# Designing a nanobody against a DUF3850 domain-containing protein

Target, a DUF3850 domain-containing protein: MFRLWGKIWKDNHLLKDTVICDDSEDTRTHKIFRGLESICYEMDLGNPIWLESTVRHFKKHGKARFYQDNFIEQIDFDYLEIQVIEEDDE

Starting nanobody: EVQLVESGGGVVQPGRSLRLSCAASGFTISNYFMHWVRQAPGKGLEWIGNIRKSGRTKYNPSLKSLVTISRDDSTNTLYLQMNSLRAEDTAIYYCARDGFRIYDFGYWGKGTLVTVSS

This is the structural model for those sequences.
Amino acid sequence: MFRLWGKIWKDNHLLKDTVICDDSEDTRTHKIFRGLESICYEMDLGNPIWLESTVRHFKKHGKARFYQDNFIEQIDFDYLEIQVIEEDDE
Amino acid sequence: EVQLVESGGGVVQPGRSLRLSCAASGFTISNYFMHWVRQAPGKGLEWIGNIRKSGRTKYNPSLKSLVTISRDDSTNTLYLQMNSLRAEDTAIYYCARDGFRIYDFGYWGKGTLVTVSS
Repeated sequence: MFRLWGKIWKDNHLLKDTVICDDSEDTRTHKIFRGLESICYEMDLGNPIWLESTVRHFKKHGKARFYQDNFIEQIDFDYLEIQVIEEDDE
Repeated sequence: EVQLVESGGGVVQPGRSLRLSCAASGFTISNYFMHWVRQAPGKGLEWIGNIRKSGRTKYNPSLKSLVTISRDDSTNTLYLQMNSLRAEDTAIYYCARDGFRIYDFGYWGKGTLVTVSS
């Protein structure tokens, strides 16, 4: 089962988090984007833009962080982080 | 083809009100978060607010009492109402569609210039 963890951070404190589970037959990439959309919807946020630095960090660390520069809207937290915590091939 | 075209900018006197329009084509405006953003001369981008799929709005706290965002789904048009305009409201005003895919930076209009001057 694919599981994606979303976290809102401010001043090194975790303000809010959620886990999205996806057991559908679909690609990893589709599941990541659909999961991020669900996290953003729950957090009352628009969808963040993936910058080149965001993609590079995700490929290297398995985590993507979305700061003010990733959002069109003004945010009142430091960043949204997503992390894949379970993969389908298990 | 996705397009966003802002209009309604121009020279206005201080204290007046102005309504900007953003005509959208190639997509249904109510399926996206839509934003208004401005850039004053020599400054960075300043987010004004958005309207969500549900029609609920959210505003930059510093501008909340001065602006109203609305949407007409039948004409696929986004609006920005600005009241009590001041010289510091002189800026290029952009509408933008929220984006989500990798390398999808959203769609932005070319902007409309508002100059507040006596």

The site combines target loops at D44 to L51 and I72 to Q74 with helical residues such as F33 and E37. The nanobody's CDR3 lies along the first loop and reaches the helical residues, CDR2 forms salt bridges, and CDR1 and the framework rest against the loops. Numbering runs sequentially along each chain and follows no antibody scheme.

All structures and binding outcomes here come from computation, and none has been measured. Each candidate edits the current lead, the best nanobody so far.

## CDR3 beside target N47

Binder D98 rests on target G46 and hydrogen-bonds to the N47 backbone, binder G99 grazes N47, and binder F100 lies against target F33, E37 and N47. D98→R + G99→I + F100→R: keep or toss, binding-wise?

Prediction: Toss; modelled binding worsens sharply. The candidate cannot be placed reliably on the target, so its contacts are unknown, and no single edit can take the blame.

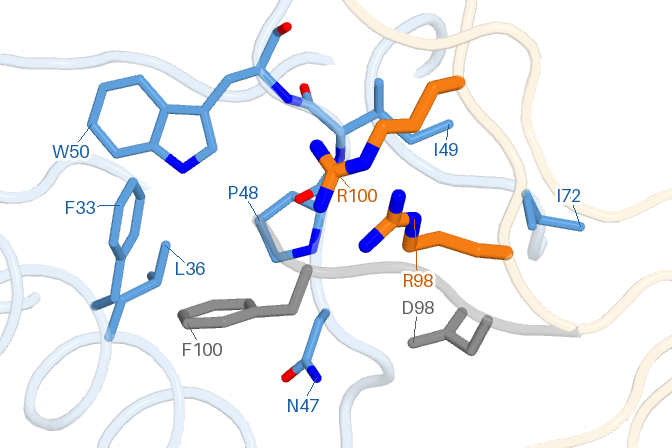
D98→R and F100→R are overlaid on the earlier pose near target F33, N47, W50 and I72, with old side chains gray, new ones orange and target residues blue. Each close-up shows one of several predicted models, with close polar atoms joined by dashes; the text follows the consensus of the predictions, so the two can differ.

Binder G99 has no side chain and only skims target N47. How does G99→T alone alter the way the binder recognises the target?

Prediction: Recognition is expected to worsen. Again no dependable placement emerges. The loop may need glycine's small size or backbone freedom.

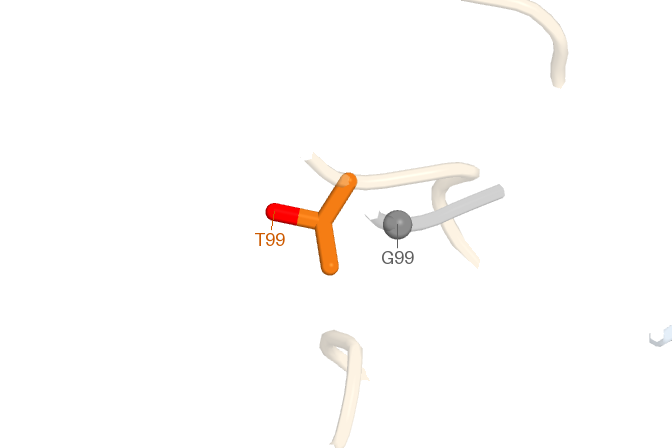
G99→T is shown with no target residue close enough to draw.

## CDR1, CDR2 and CDR3 along the target's D44 to L51 loop

In CDR1, binder F33 presses against target L45 and G46. Relative to the current lead, is the F33→I candidate a tighter or a looser binder?

Prediction: Tighter in the model, and it becomes the current lead. Binder I33 only brushes those residues, but binder K58 gains a hydrogen bond to the target D44 backbone, and binder D98 adds packing and a hydrogen bond with target N47. Removing the ring may let neighbouring residues settle closer.

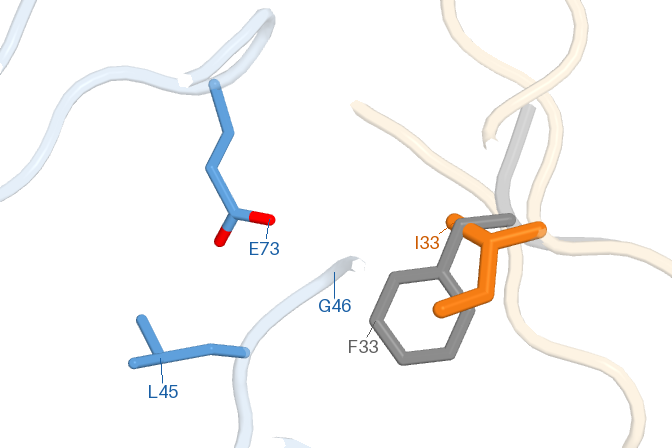
Binder F33→I is shown with target L45, G46 and E73.

Binder S54 has no steady target contact, binder R101 grazes target I49 and W50, and binder D104 grazes I49. S54→D + R101→Y + D104→N: keep or toss?

Prediction: Keep; computed binding improves, and all three edits carry forward. Binder Y101 lies against target I49 and forms a backbone-to-backbone hydrogen bond with target W50, while binder D54 and N104 gain no contacts. An aromatic ring plausibly suits the nonpolar I49, though this candidate cannot separate the three edits.

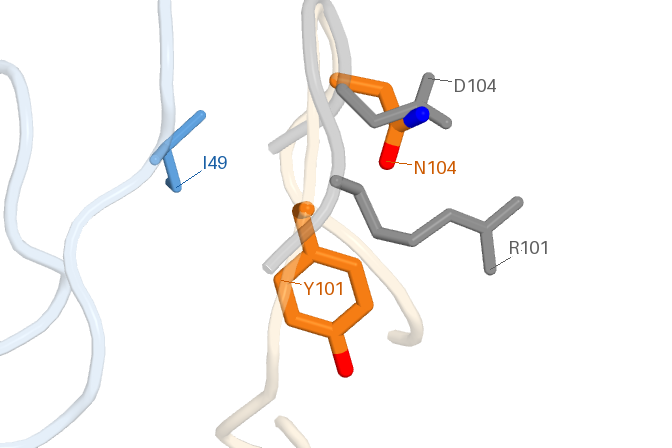
R101→Y and D104→N are shown beside target I49.

In CDR2, binder R52 forms a salt bridge with target D44. How does R52→Y alter recognition of the target?

Prediction: Modelled recognition worsens, so R52 stays. The tyrosine rests on target D44 and L45 and hydrogen-bonds to the D44 backbone. These neutral contacts apparently do not replace a positive charge facing the acidic side chain.

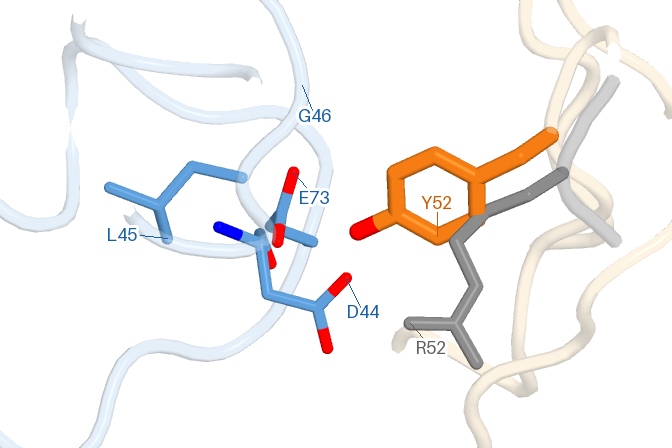
R52→Y is shown with target D44, L45, G46 and E73.

## CDR3 across the target's loop and helices

Binder G99 still makes only glancing contact with target N47. Is the G99→Q candidate a tighter or a looser binder than the current lead?

Prediction: Much looser, as computed, and glycine stays. Glutamine touches target N47 just as lightly, so the contacts do not explain the loss. As with threonine, a side chain here may disturb the loop's shape.

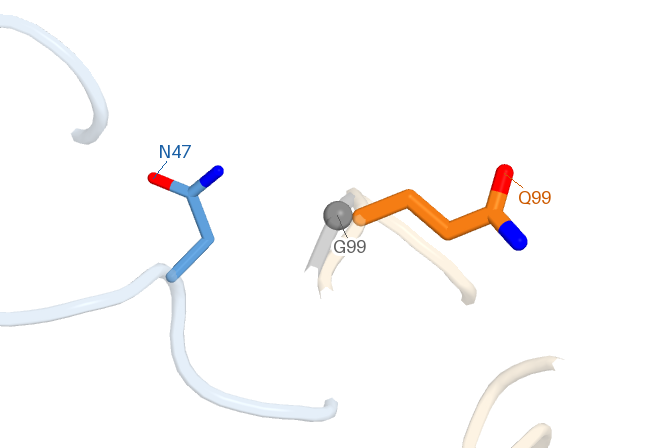
G99→Q is shown beside target N47.

Binder D98 contacts target G46 and hydrogen-bonds to the N47 backbone, but also sits near the like-charged target E73. D98→Y: keep or toss, binding-wise?

Prediction: Toss; predicted binding is far weaker. Tyrosine leans on target N47 without the hydrogen bond. Binder I33 and Y101 gain some packing, but binder Y103 loses its hold on target W50, L51 and E52. The bulky ring probably removes an anchor and shifts CDR3.

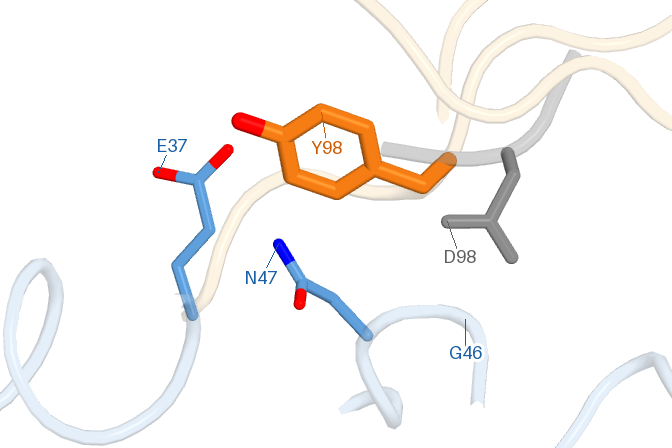
D98→Y is shown with target E37, G46 and N47.

Binder G99 skims target N47, binder Y101 engages target I49 and the W50 backbone, and binder I102 sits against target F33 and W50. How does G99→S + Y101→T + I102→Y alter recognition?

Prediction: Recognition worsens greatly in the model, and none of the edits is kept. Binder Y102 retains both partners, but T101 has no steady contact, and binder F100 leaves target F33. Losing the ring at 101 may contribute, although the effects cannot be told apart.

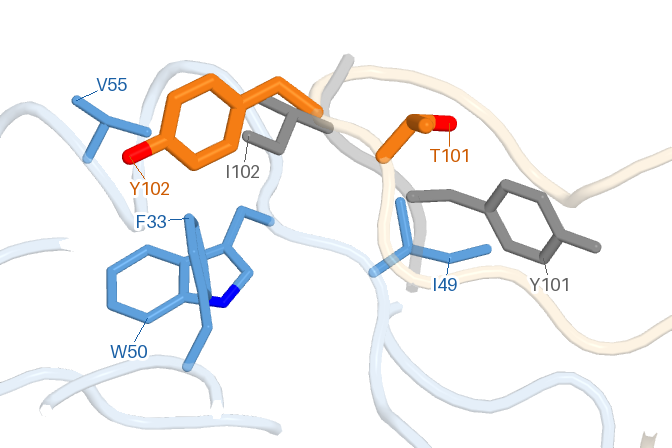
Y101→T and I102→Y are shown with target F33, I49, W50 and V55.

Y101→R restores the starting residue where binder tyrosine now covers target I49 and bonds to the W50 backbone. Is this candidate tighter or looser than the current lead?

Prediction: Looser by computation, so Y101 stays. Arginine keeps the backbone hydrogen bond but loses the packing. This single reversal shows that tyrosine helps in its own right, probably by laying its ring against target I49.

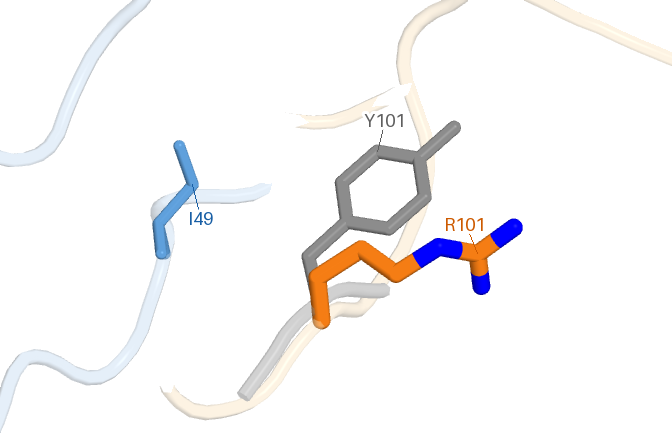
Y101→R is shown beside target I49.

In the current lead, the ring of binder F100 rests against target F33, on a helix. F100→L: keep or toss?

Prediction: Keep; binding is expected to improve, and this becomes the current lead. Leucine holds on to target F33 and also meets target N47. A smaller, branched hydrophobic side chain may fit between helix and loop better than a flat ring.

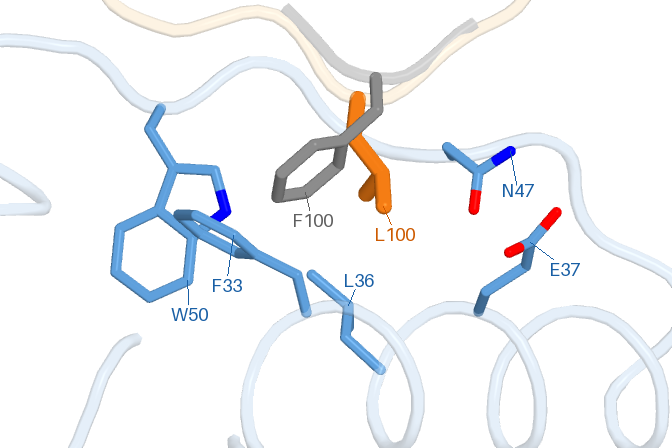
F100→L is shown with target F33, L36, E37, N47 and W50.

Binder Y103 shares a backbone-to-backbone hydrogen bond with target W50 and spreads over target L51, E52 and V55. How does Y103→T alter the way the binder recognises the target?

Prediction: Computed recognition is far worse, and Y103 remains. Threonine merely grazes target I49, and binder Y101 loses its packing there too. The short side chain seems unable to span the surface that tyrosine covers, which may loosen the neighbouring stretch of CDR3.

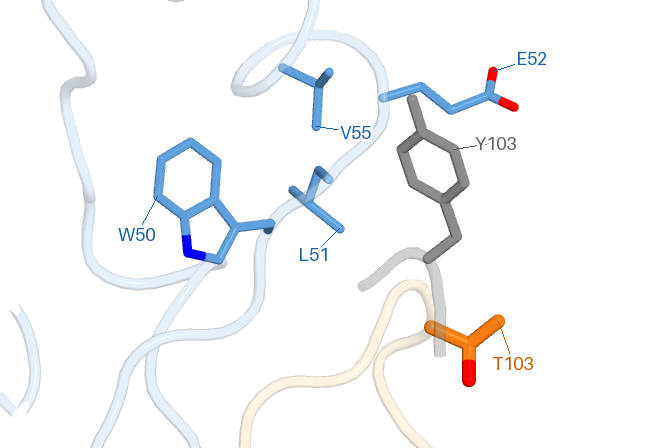
Y103→T is shown with target W50, L51, E52 and V55.

Binder L100 nestles against target F33 and N47. Relative to the current lead, is the L100→D candidate tighter or looser?

Prediction: Far looser in the model, so leucine stays. Aspartate only brushes target N47. Binder G99 gains a backbone hydrogen bond to N47, but binder D98 loses one of its bonds to that residue, and binder Y101 lets go of target I49 and W50. A charge is probably costly beside the nonpolar ring of target F33.

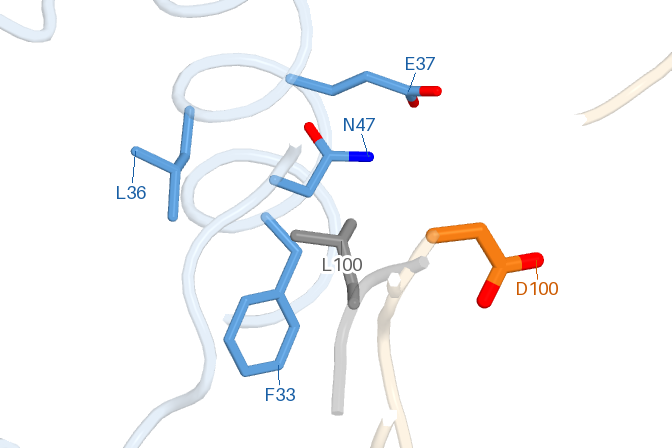
L100→D is shown with target F33, L36, E37 and N47.

## CDR1 against the target's loops

Binder H35 lies against target I72. H35→M: keep or toss, binding-wise?

Prediction: Toss; modelled binding falls steeply. Methionine still meets I72, and binder R52 and D54 pick up contacts with target Y41, but binder N60 loses its hydrogen bond to target Q74. The local packing does not explain so large a loss; the distant changes suggest that the nanobody shifts on the site.

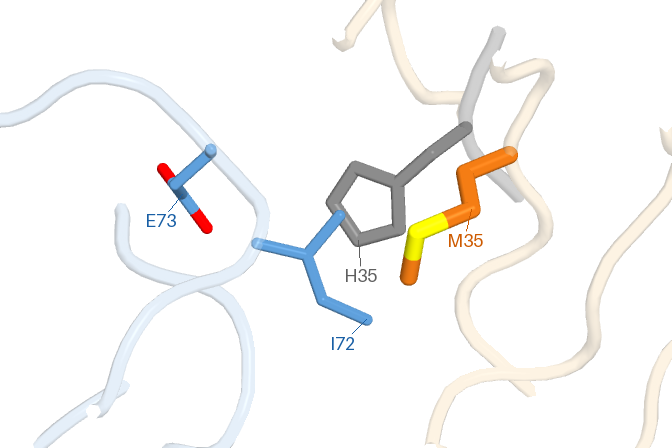
H35→M is shown with target I72 and E73.

Binder I33 touches target L45 and G46 only lightly. How does I33→F, a return to the starting residue, alter recognition?

Prediction: Recognition is expected to worsen, and I33 is retained. The ring again presses on target L45 and G46, yet isoleucine wins in this background as it did in the first. Closer contact at one position may come at the expense of the overall fit.

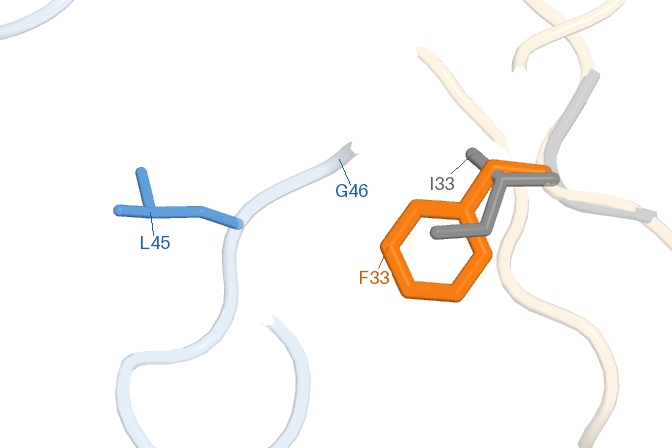
Binder I33→F is shown with target L45 and G46.

## The base of CDR3

Binder G99 now skims target N47 and P48. Is the G99→P candidate a tighter or a looser binder than the current lead?

Prediction: Looser, as modelled, and glycine stays. Proline's backbone hydrogen-bonds to target N47, and the residue contacts target I49 and I72. However, binder L100 leaves target F33, and binder Y101 loses target I49 and W50. The rigid ring probably bends CDR3 away from a shape that glycine allows.

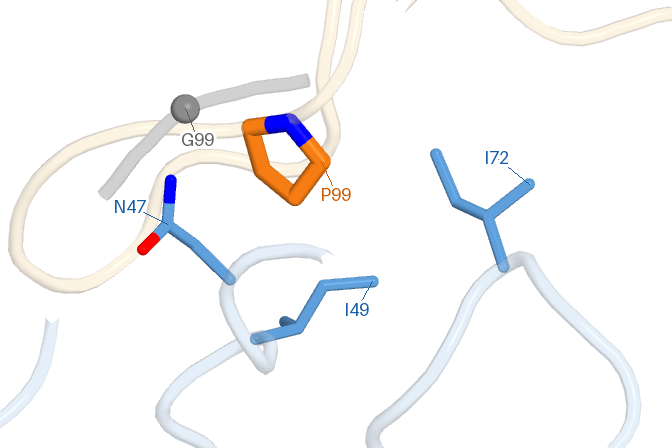
G99→P is shown with target N47, I49 and I72.

Binder D98 sits on target G46 and N47, makes two hydrogen bonds to N47, and remains near target E73. D98→T: keep or toss?

Prediction: Toss; computed binding is much weaker. Threonine only grazes target N47 and I72. Binder I33 and I102 gain packing, but binder L100 loses target F33 and binder Y101 loses both its partners. Aspartate's hydrogen bonds appear to position the residues that follow it.

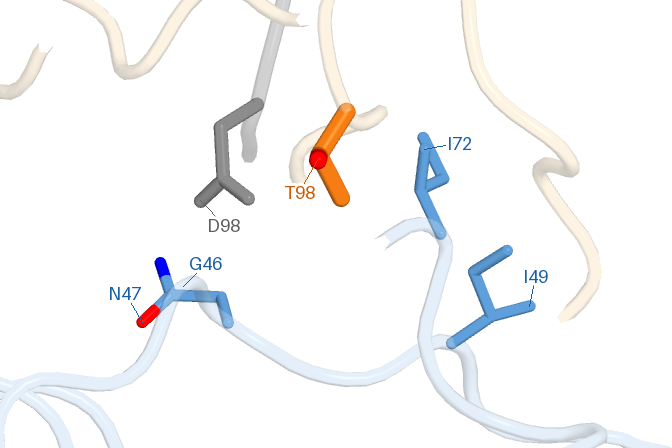
D98→T is shown with target G46, N47, I49 and I72.

Binder R97 makes only faint contact with target I72. How does R97→Y alter recognition of the target?

Prediction: Modelled recognition worsens severely, so R97 stays. Tyrosine touches I72 just as faintly. Although binder I33 gains packing on target G46, binder D98 loses a hydrogen bond to target N47 and binder L100 slips off target F33. Arginine may matter indirectly, by supporting the shape of CDR3.

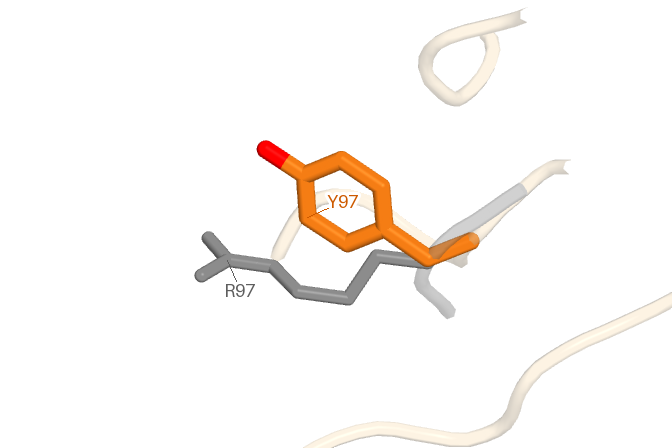
R97→Y is shown with no target residue near enough to draw.

D98→N swaps the binder's acid, which rests on target G46 and bonds twice to target N47, for a neutral amide of similar size. Is this candidate tighter or looser than the current lead?

Prediction: Looser by computation, and D98 remains. Asparagine keeps the G46 contact and the bond to the N47 backbone, but not the second bond. Binder L100 and Y101 also lose packing on target F33 and I49, respectively. The surviving bond may explain why asparagine costs less than threonine or tyrosine.

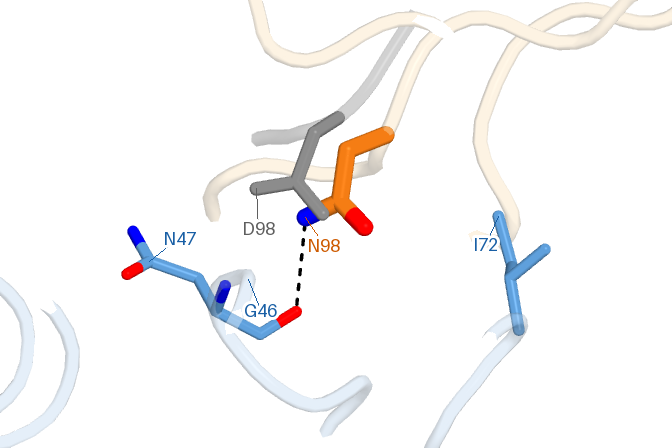
D98→N is shown with target G46, N47 and I72.

## CDR2 and the target's acidic residues

Binder K58 forms a salt bridge with target E73 and a hydrogen bond to the target D44 backbone. K58→I: keep or toss, binding-wise?

Prediction: Toss; binding is expected to worsen. Isoleucine only brushes D44, and the salt bridge from binder R52 to target D44 gives way to simple packing. A nonpolar side chain seems poorly matched to this acidic patch.

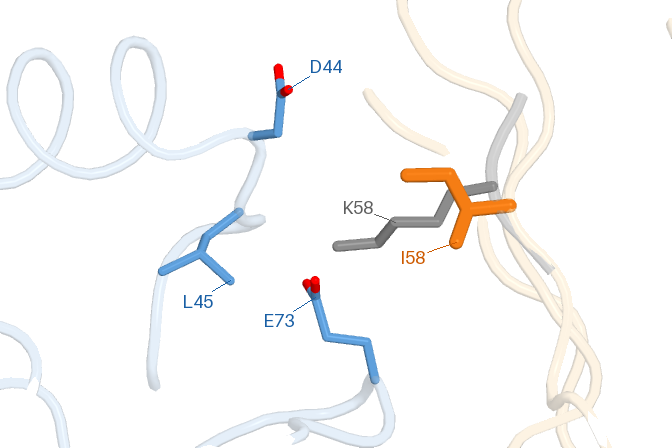
K58→I is shown with target D44, L45 and E73.

## The whole interface

The best design overall carries F33→I + S54→D + F100→L + R101→Y + D104→N. It is predicted to bind far better than the starting nanobody, and its interface is modelled with confidence.

Final nanobody: EVQLVESGGGVVQPGRSLRLSCAASGFTISNYIMHWVRQAPGKGLEWIGNIRKDGRTKYNPSLKSLVTISRDDSTNTLYLQMNSLRAEDTAIYYCARDGLYIYNFGYWGKGTLVTVSS

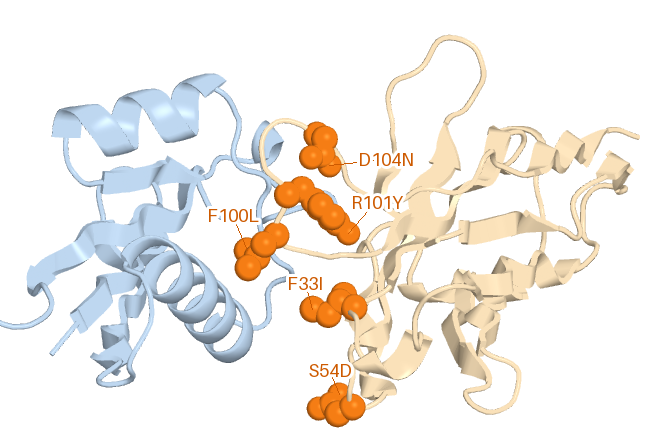
The final complex is shown with the target pale blue, the binder pale orange and the side chains that differ from the start as orange spheres.

The predictions favor a CDR3 that combines hydrogen bonds with nonpolar packing. Aspartate at binder 98 holds target N47 and outperforms every replacement tried, despite the nearby negative charge of target E73. Leucine at binder 100 suits target F33, which binder I102 also contacts. Tyrosines at binder 101 and 103 cover target I49, L51, E52 and V55 while their backbones pair with target W50. Binder R97 and G99 hardly touch the target, yet both are preferred, probably for the loop's shape.

Outside CDR3, the predictions favor positive charges at binder 52 and 58, facing target D44 and E73, along with histidine at binder 35 and isoleucine over phenylalanine at binder 33. Binder K53 pairs with target E37, binder F105 meets target I49, and framework W47, N60 and W108 line the target's I72 to Q74 loop, though no candidate tests these positions. The separate value of binder D54 and N104 is unknown.

The edits to avoid, according to the model, are those that replace binder G99, break the hydrogen bonds of D98, put a charge at 100, take the ring from 101 or 103, or remove the positive charge at 52 or 58.